The target is a MORN repeat protein from Bacillota, and the sequence used here may be just one domain of it. Its binding site is made mostly of loops, with a few strand residues, and mixes aromatic side chains with polar and positively charged ones. The binder is a helical minibinder of 85 residues. All structures and effects described here are computed predictions of the binding interface, not measurements.

Target sequence: MNYWAWGGKYVGRRSGDYLYSSDGNPLGVFYDDELYDFSGKYIGEIRNRNRIIVNKSHKNKRKSGRCKPCGKCGLSYCDYVGYAMLCGYEDFNLE

Starting binder sequence: SRKFLEKEIKKLEKEPVPEKDKKSYNRLIRVLKNIVKEIGKGASEKEAKEIVKDRIENLKDAIKYGGLKKAYEEAIKILEKYLNQ

Folding the sequences together gives this model.
Amino acid sequence: MNYWAWGGKYVGRRSGDYLYSSDGNPLGVFYDDELYDFSGKYIGEIRNRNRIIVNKSHKNKRKSGRCKPCGKCGLSYCDYVGYAMLCGYEDFNLE
Amino acid sequence: SRKFLEKEIKKLEKEPVPEKDKKSYNRLIRVLKNIVKEIGKGASEKEAKEIVKDRIENLKDAIKYGGLKKAYEEAIKILEKYLNQ
């Protein structure tokens, strides 16, 4: 399943619980609708089916760290039309 | 397959518009051009229609979340005509 940022930029593909970038590099792991990096830091959440956004009130959330999976072949898609930003949120950034 | 959309884009580029409407009109043209680029020259008719269906859903959601309503509604009308060929 593919994901775009709230602002429309293509993010990557989900395989199992892992999210992979357009280059095939693992970006993080999903717990329900929330996305965490491999150190266990909250980095975003799913909103509106296939968009990733950052809820500012959730930035302090943590999980146990996890080992990175092996990378995959890269795939890239064109960006979507971005949405207007929501109060209390900020866009997902891959930096 | 994508010739219909290319013809529509050329027609829109030639149409005069009031200054107040230029931003919305240019966004419509950009949206359609990006869809044509995503389809490319090699997509099957089935692949092209799936891309267009996905982009219609994205536009509907963009209207819901504070997008440029007039531009996106007009884009949807053009894309739905494409699907009904």
């Amino acid at each position: 399943m593919n994901y775009w940022a709230w602002g429309g930029k293509y993010v990557g593909r989900r395989s199992g619980d892992y999210l992979y970038s357009s280059d095939g590099n693992p970006l993080g792991v999903f717990y329900d609708d929330e996305l965490y990096d491999f150190s266990g830091k909250y980095i975003g959440e799913i909103r509106n089916r296939n968009r990733i956004i950052v809820n500012k009130s959730h930035k302090n959330k943590r999980k146990s760290g996890r080992c990175k999976p092996c990378g995959k072949c890269g795939l890239s898609y064109c960006d979507y039309v971005g949405y207007a930003m929501l109060c209390g949120y900020e866009d997902f950034n891959l930096e | 397959s994508r010739k219909f959309l290319e013809k529509e884009i050329k027609k829109l580029e030639k149409e005069p518009v009031p200054e107040k409407d230029k931003k919305s009109y240019n966004r419509l043209i950009r949206v359609l051009k990006n869809i044509v680029k995503e389809i490319g020259k090699g997509a099957s008719e089935k692949e092209a229609k799936e891309i267009v269906k996905d982009r219609i859903e994205n536009l509907k959601d963009a209207i819901k979340y504070g997008g440029l309503k007039k531009a996106y509604e007009e884009a949807i009308k053009i894309l739905e005509k494409y699907l009904n060929q």

The site includes the target's Trp4 to Lys9 region, the polar stretch from Arg47 to Arg51, and a long, tyrosine-rich loop between Leu75 and Leu86. The starting design meets it mainly through helix 3, with help from helix 2, helix 4 and the loop after helix 3. Each mutant is made from the current lead and compared with it, beginning with the starting design.

The first mutant combines Asn58 to Leu with Tyr72 to Asn and is predicted to bind less strongly than the current lead. Asn58, in helix 3, rests on the target's Tyr80 and hydrogen bonds to the backbone of Val81, while Tyr72, in helix 4, lies against Val81. Leucine cannot make that bond, and asparagine offers little nonpolar surface. The mutant has no reliable pose, and either mutation could be responsible.

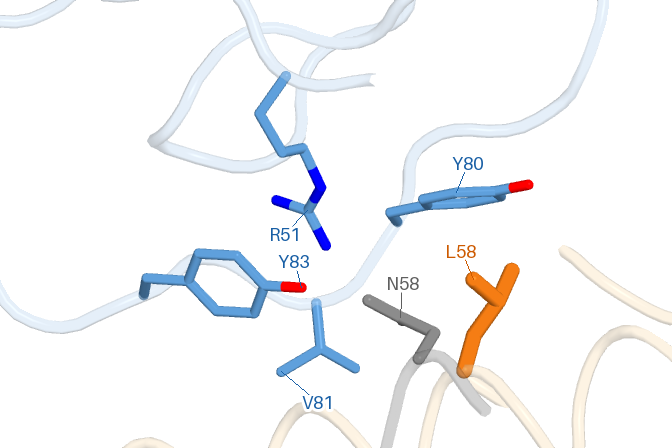
Asn58 to Leu near the target's Arg51, Tyr80, Val81 and Tyr83, with the old side chain in gray, the new one in orange and target residues in blue. Each close-up shows one of several predicted models, with close polar atoms joined by dashes; a bond that most other predictions lack is treated as absent in the text.

Arg55 to Lys makes predicted binding weaker. This helix 3 arginine lies on the target's Tyr80 and hydrogen bonds to the backbone of Asp79. With lysine, the binder cannot be placed with confidence. The charge is unchanged, so arginine's broad, flat end may matter more here than its charge does.

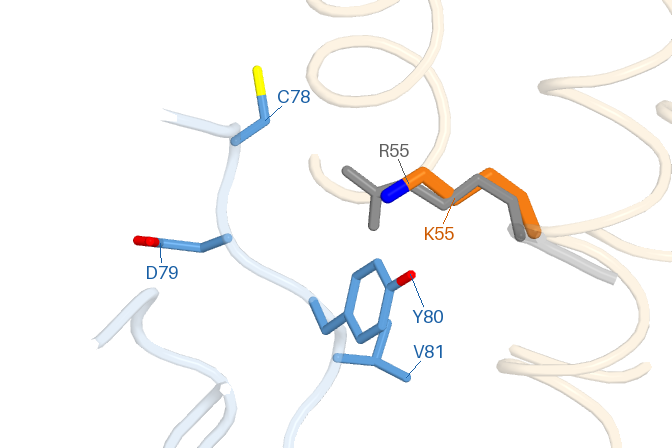
Arg55 to Lys beside the target's Cys78, Asp79, Tyr80 and Val81.

With Arg55 to Phe and Asp61 to Ser in place, the binder appears in the prediction to outbind the current lead by a wide margin. Phe55 gives up the bond to the target's Asp79 but stays against Tyr80, a natural partner for an aromatic ring. Further along helix 3, Ser61 keeps aspartate's hydrogen bond to the target's Asn48 and its packing on Tyr83, while losing the hydrogen bond to Tyr83 and the salt bridge with Arg49. The binder's Asp54 now pairs with Arg49, its Ile35 reaches Cys78, and its Tyr65 reaches Leu86. The credit cannot be divided between the mutations, and both carry forward in the new lead.

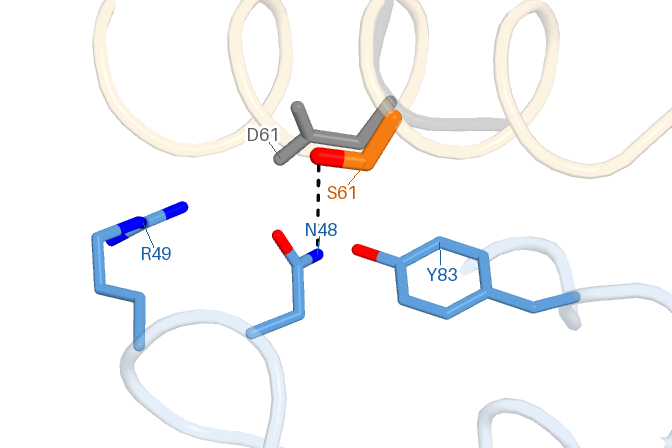
Asp61 to Ser with the target's Asn48, Arg49 and Tyr83.

The modelled interaction of the mutant carrying Phe55 to Met and Tyr65 to Leu loses much strength against the current lead. Met55 still lies on the target's Tyr80. In the loop after helix 3, Leu65 keeps Tyr65's contacts with the target's Asn48 and Tyr83 but misses Trp6 and Leu86. The binder's Glu38 gains contact with Cys78 as Ile35 loses it, and the Asp54 salt bridge and Ser61 hydrogen bond disappear. The shorter reach at position 65 is a plausible cause, though the ring removed at 55 may also count.

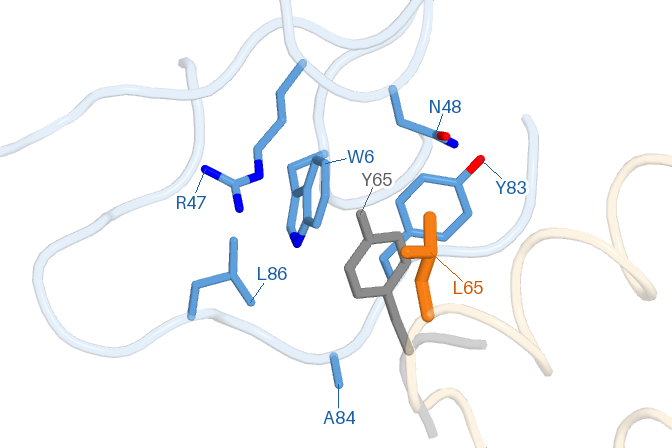
Tyr65 to Leu among the target's Trp6, Arg47, Asn48, Tyr83, Ala84 and Leu86.

The mutant with Glu57 to Asp and Asn58 to Tyr is predicted to bind far less strongly than the current lead. In helix 3, Glu57 only grazes the target's Arg49, whereas Asn58 sits against Tyr80 and bonds to the Val81 backbone. No dependable pose emerges. A tyrosine may be too bulky for position 58, but its effect cannot be separated from the shortening at 57.

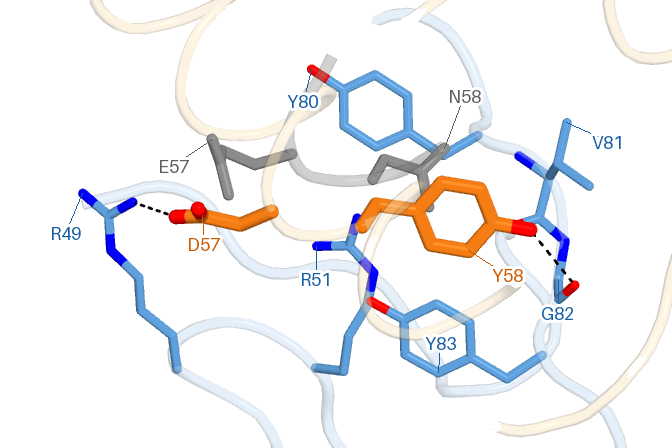
Asn58 to Tyr and Glu57 to Asp near the target's Arg49, Arg51, Tyr80, Val81 and Tyr83.

Glu38 to Ala makes computed binding much weaker. In the current lead, this helix 2 glutamate leans on the target's Tyr77, and alanine makes no lasting contact. The binder's Ile35, Asp54 and Tyr65 also lose their contacts with Cys78, Arg49 and Leu86, respectively. A long side chain at 38 may therefore help seat the whole binder.

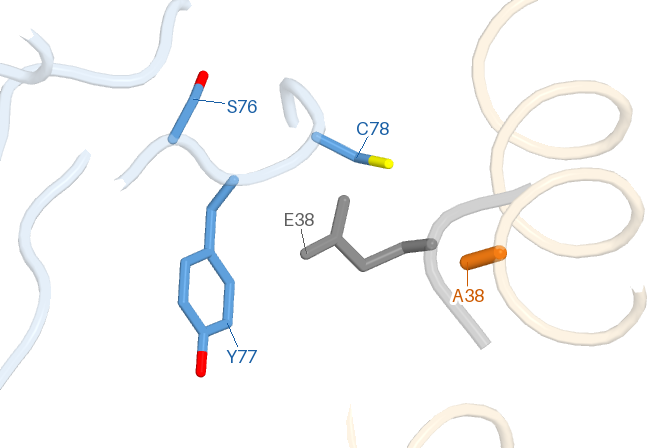
Glu38 to Ala beside the target's Ser76, Tyr77 and Cys78.

With Asn58 to Asp in place, the binder is predicted to outbind the current lead by a long way. Aspartate is about the size of asparagine but carries a negative charge. It gives up the bond to the target's Val81 backbone, stays on Tyr80, and forms a salt bridge with Arg51. It also hydrogen bonds to Asn50 and Tyr83, packs against Tyr83, and bonds to that residue through its backbone. Elsewhere, the binder's Asn34 gains contact with Cys78 and its Asp54 stops packing on Tyr80. A compact acid seems well matched to this positive, donor-rich spot, and the mutant becomes the current lead.

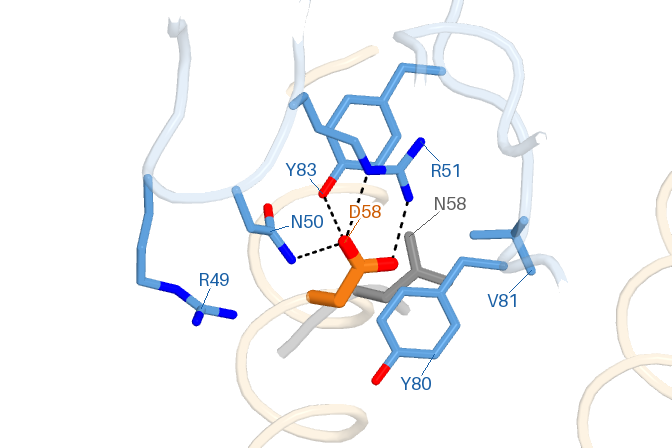
Asn58 to Asp among the target's Arg49, Asn50, Arg51, Tyr80, Val81 and Tyr83.

The predicted interaction of the Ile35 to Val mutant loses strength against the current lead. Ile35, in helix 2, brushes the target's Cys78 and Tyr80, and the shorter valine brushes only Cys78. The binder's Asp54 loses its bonds to Arg49 and Tyr80, and Asp58 loses its bond to Asn50. Even this light contact may help keep the polar groups of helix 3 aligned.

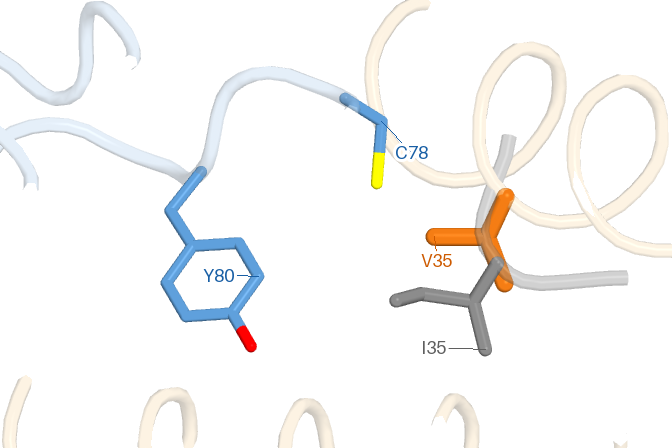
Ile35 to Val next to the target's Cys78 and Tyr80.

The mutant pairing Asn34 to Ala with Glu38 to Asn is expected to bind less strongly than the current lead. Both sit in helix 2, where Ala34 preserves asparagine's contact with the target's Cys78. Glu38 lies against Tyr77 and Cys78 and hydrogen bonds to the Cys78 backbone, but Asn38 holds no stable contact. The binder's Val31 picks up Asp79. The shortening at 38 is the likelier cause, in keeping with the alanine result there.

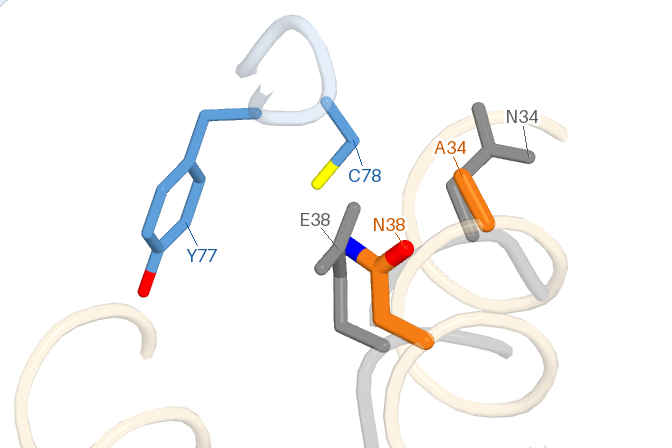
Glu38 to Asn and Asn34 to Ala beside the target's Tyr77 and Cys78.

Leu28 to Arg makes predicted binding much weaker. This helix 2 leucine only skims the target's Val81, and arginine finds no steady partner. The binder's Arg27 loses its hydrogen bonds to the backbones of Gly7 and Tyr80, and its Val31 leaves Tyr80. New contacts from the binder's Lys41 to Ser76 and from Phe55 to Cys78 do not compensate. A long, charged side chain here may shift how helix 2 lies on the target.

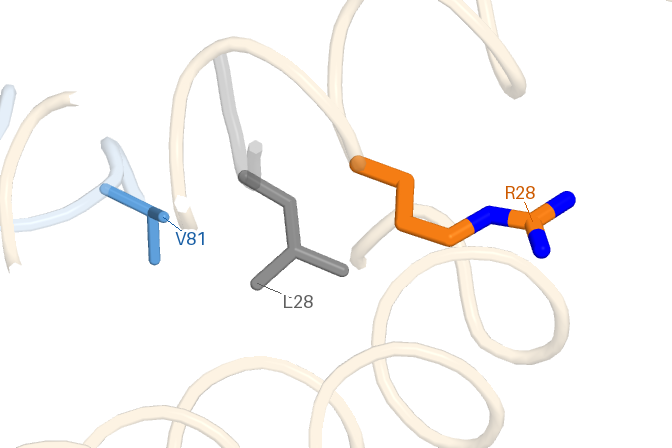
Leu28 to Arg near the target's Val81.

With Ile51 to Leu in place, the modelled binder appears to underperform the current lead. Ile51, in helix 3, lightly touches the target's Tyr77 and Tyr80, while leucine settles more firmly on Tyr77 alone. These contacts do not clearly explain the loss.

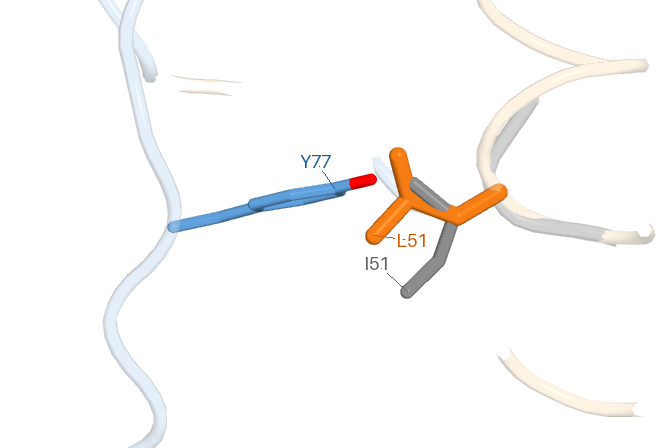
Ile51 to Leu next to the target's Tyr77.

The computed interaction of the Tyr65 to Phe mutant keeps about the strength of the current lead. In this loop position, either ring lies against the target's Trp6, Asn48, Tyr83 and Leu86, and the backbone hydrogen bond with Ala84 persists. The hydroxyl therefore seems dispensable, with the ring doing the packing. The lead retains tyrosine.

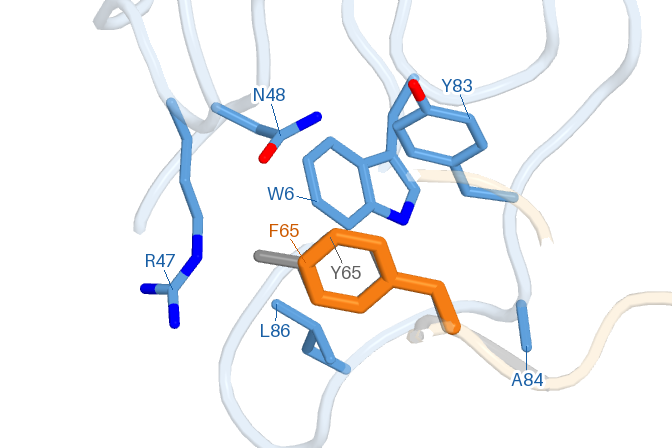
Tyr65 to Phe among the target's Trp6, Arg47, Asn48, Tyr83, Ala84 and Leu86.

The mutant with Phe55 to Asn and Ser61 to Asp is predicted to bind far less strongly than the current lead. Asn55 makes only glancing contact with the target's Tyr80. Asp61 keeps serine's contacts, adds packing on Asn48 and restores the salt bridge with Arg49. However, the binder's Asp54 loses its bonds to Arg49 and Tyr80, and its Glu38 leaves Tyr77. Removing the ring probably hurts, and Asp61 may compete with Asp54 for the same arginine, but neither effect is isolated.

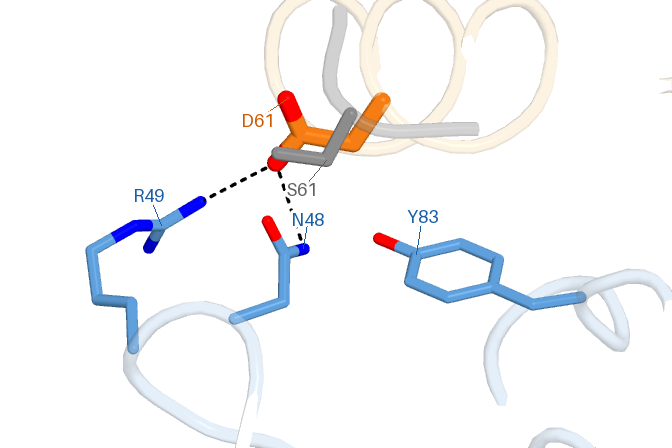
Ser61 to Asp with the target's Asn48, Arg49 and Tyr83.

Glu38 to Met together with Ala43 to Tyr makes predicted binding stronger. Met38 cannot make glutamate's hydrogen bond to the target's Cys78 backbone, but it maintains the packing on Tyr77 and Cys78. In the loop after helix 2, Tyr43 just reaches the target's Leu75 and Ser76, where alanine has no regular contact. The binder's Ile35 now packs against Tyr80, and its Ile51 against Tyr77. A long, uncharged side chain plausibly suits this largely nonpolar surface, though the gain belongs to the pair. Both mutations join the current lead.

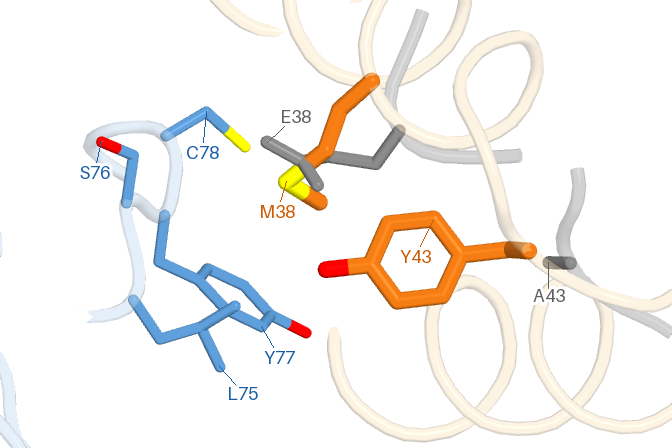
Glu38 to Met and Ala43 to Tyr along the target's Leu75, Ser76, Tyr77 and Cys78.

With Ile35 to Lys in place, the binder is expected to underperform the current lead badly. Ile35 now sits against the target's Cys78 and Tyr80, whereas lysine only grazes Tyr80. The binder's Ile51 loses its packing on Tyr77, and Asp58 its bond to Asn50. Taken with the valine result, this suggests that position 35 needs both nonpolar character and enough bulk.

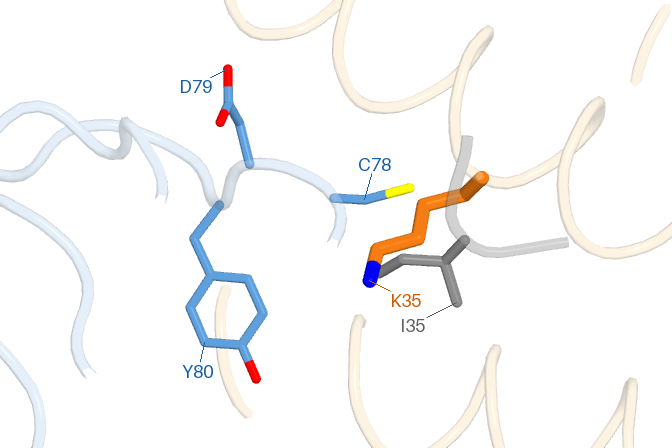
Ile35 to Lys near the target's Cys78, Asp79 and Tyr80.

The predicted interaction of the mutant carrying Asp58 to Leu and Lys64 to Val loses a great deal of strength against the current lead. Lys64, in helix 3, makes only slight contact with the target's Asn48, while Asp58 bonds to Asn50, Arg51 and Tyr83. Leucine's side chain can make none of these bonds, and the mutant has no trustworthy pose. Position 58 is the likelier source of the loss, although Val64 is not tested alone.

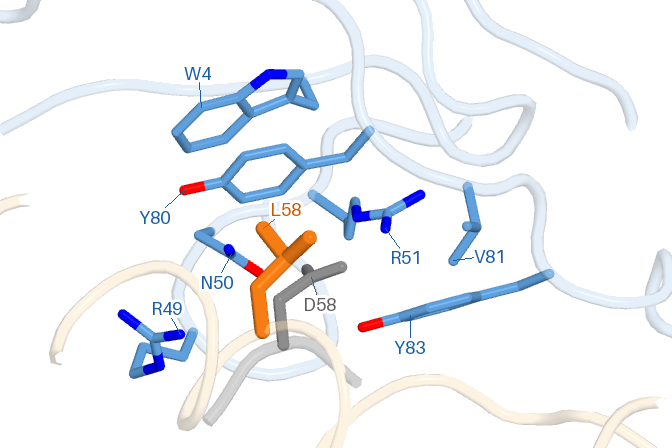
Asp58 to Leu, laid onto the earlier design's pose, with the target's Trp4, Arg49, Asn50, Arg51, Tyr80, Val81 and Tyr83.

The best design overall carries Glu38 to Met, Ala43 to Tyr, Arg55 to Phe, Asn58 to Asp and Asp61 to Ser. It is predicted to bind far more strongly than the starting design, and its interface is modelled with confidence.

Final binder sequence: SRKFLEKEIKKLEKEPVPEKDKKSYNRLIRVLKNIVKMIGKGYSEKEAKEIVKDFIEDLKSAIKYGGLKKAYEEAIKILEKYLNQ

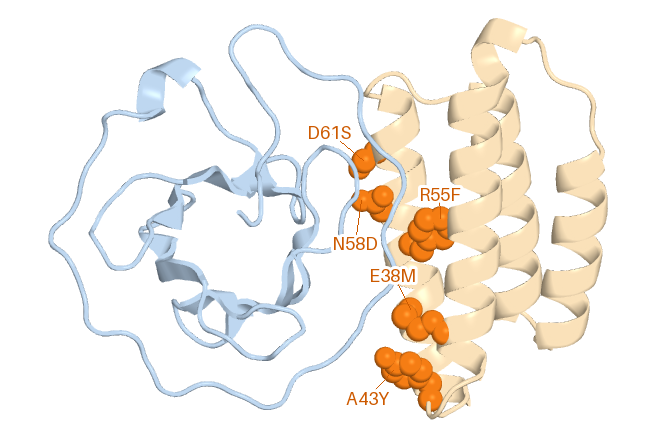
The whole final complex, with the target in pale blue, the binder in pale orange and the side chains that differ from the start as orange spheres.

Against this target, the predictions favor nonpolar packing along the tyrosine-rich loop, with acidic side chains facing the nearby arginines. The clearest preference is for aspartate at binder position 58, where it meets the target's Asn50, Arg51 and Tyr83. The binder's Asp54 and Glu57 pair with Arg49, and a small polar residue at 61 suffices to bond to Asn48. For packing, the predictions favor phenylalanine at 55 on the target's Tyr80, isoleucine at 35 on Cys78 and Tyr80, and a long side chain such as methionine at 38 on Tyr77 and Cys78. Either tyrosine or phenylalanine serves at 65, reaching Trp6 and Leu86. The choices at 55 and 61, like methionine at 38 and tyrosine at 43, are supported only as pairs. Around this core, the binder's Arg27 bonds to the target's backbone, its Ile51 rests on Tyr77, its Ala62 on Tyr83, and its Val31, Leu59 and Tyr72 on Val81.

The predictions argue against shortening the side chains at 35 or 38, introducing a positive charge at 28 or 35, and using leucine at 51 or lysine at 55. Mutants that remove the ring at 55 or 65, or put leucine or tyrosine at 58, also fare worse, though each carries a second mutation. Even lightly touching positions such as 28 and 51 are best left as they are without evidence for a replacement.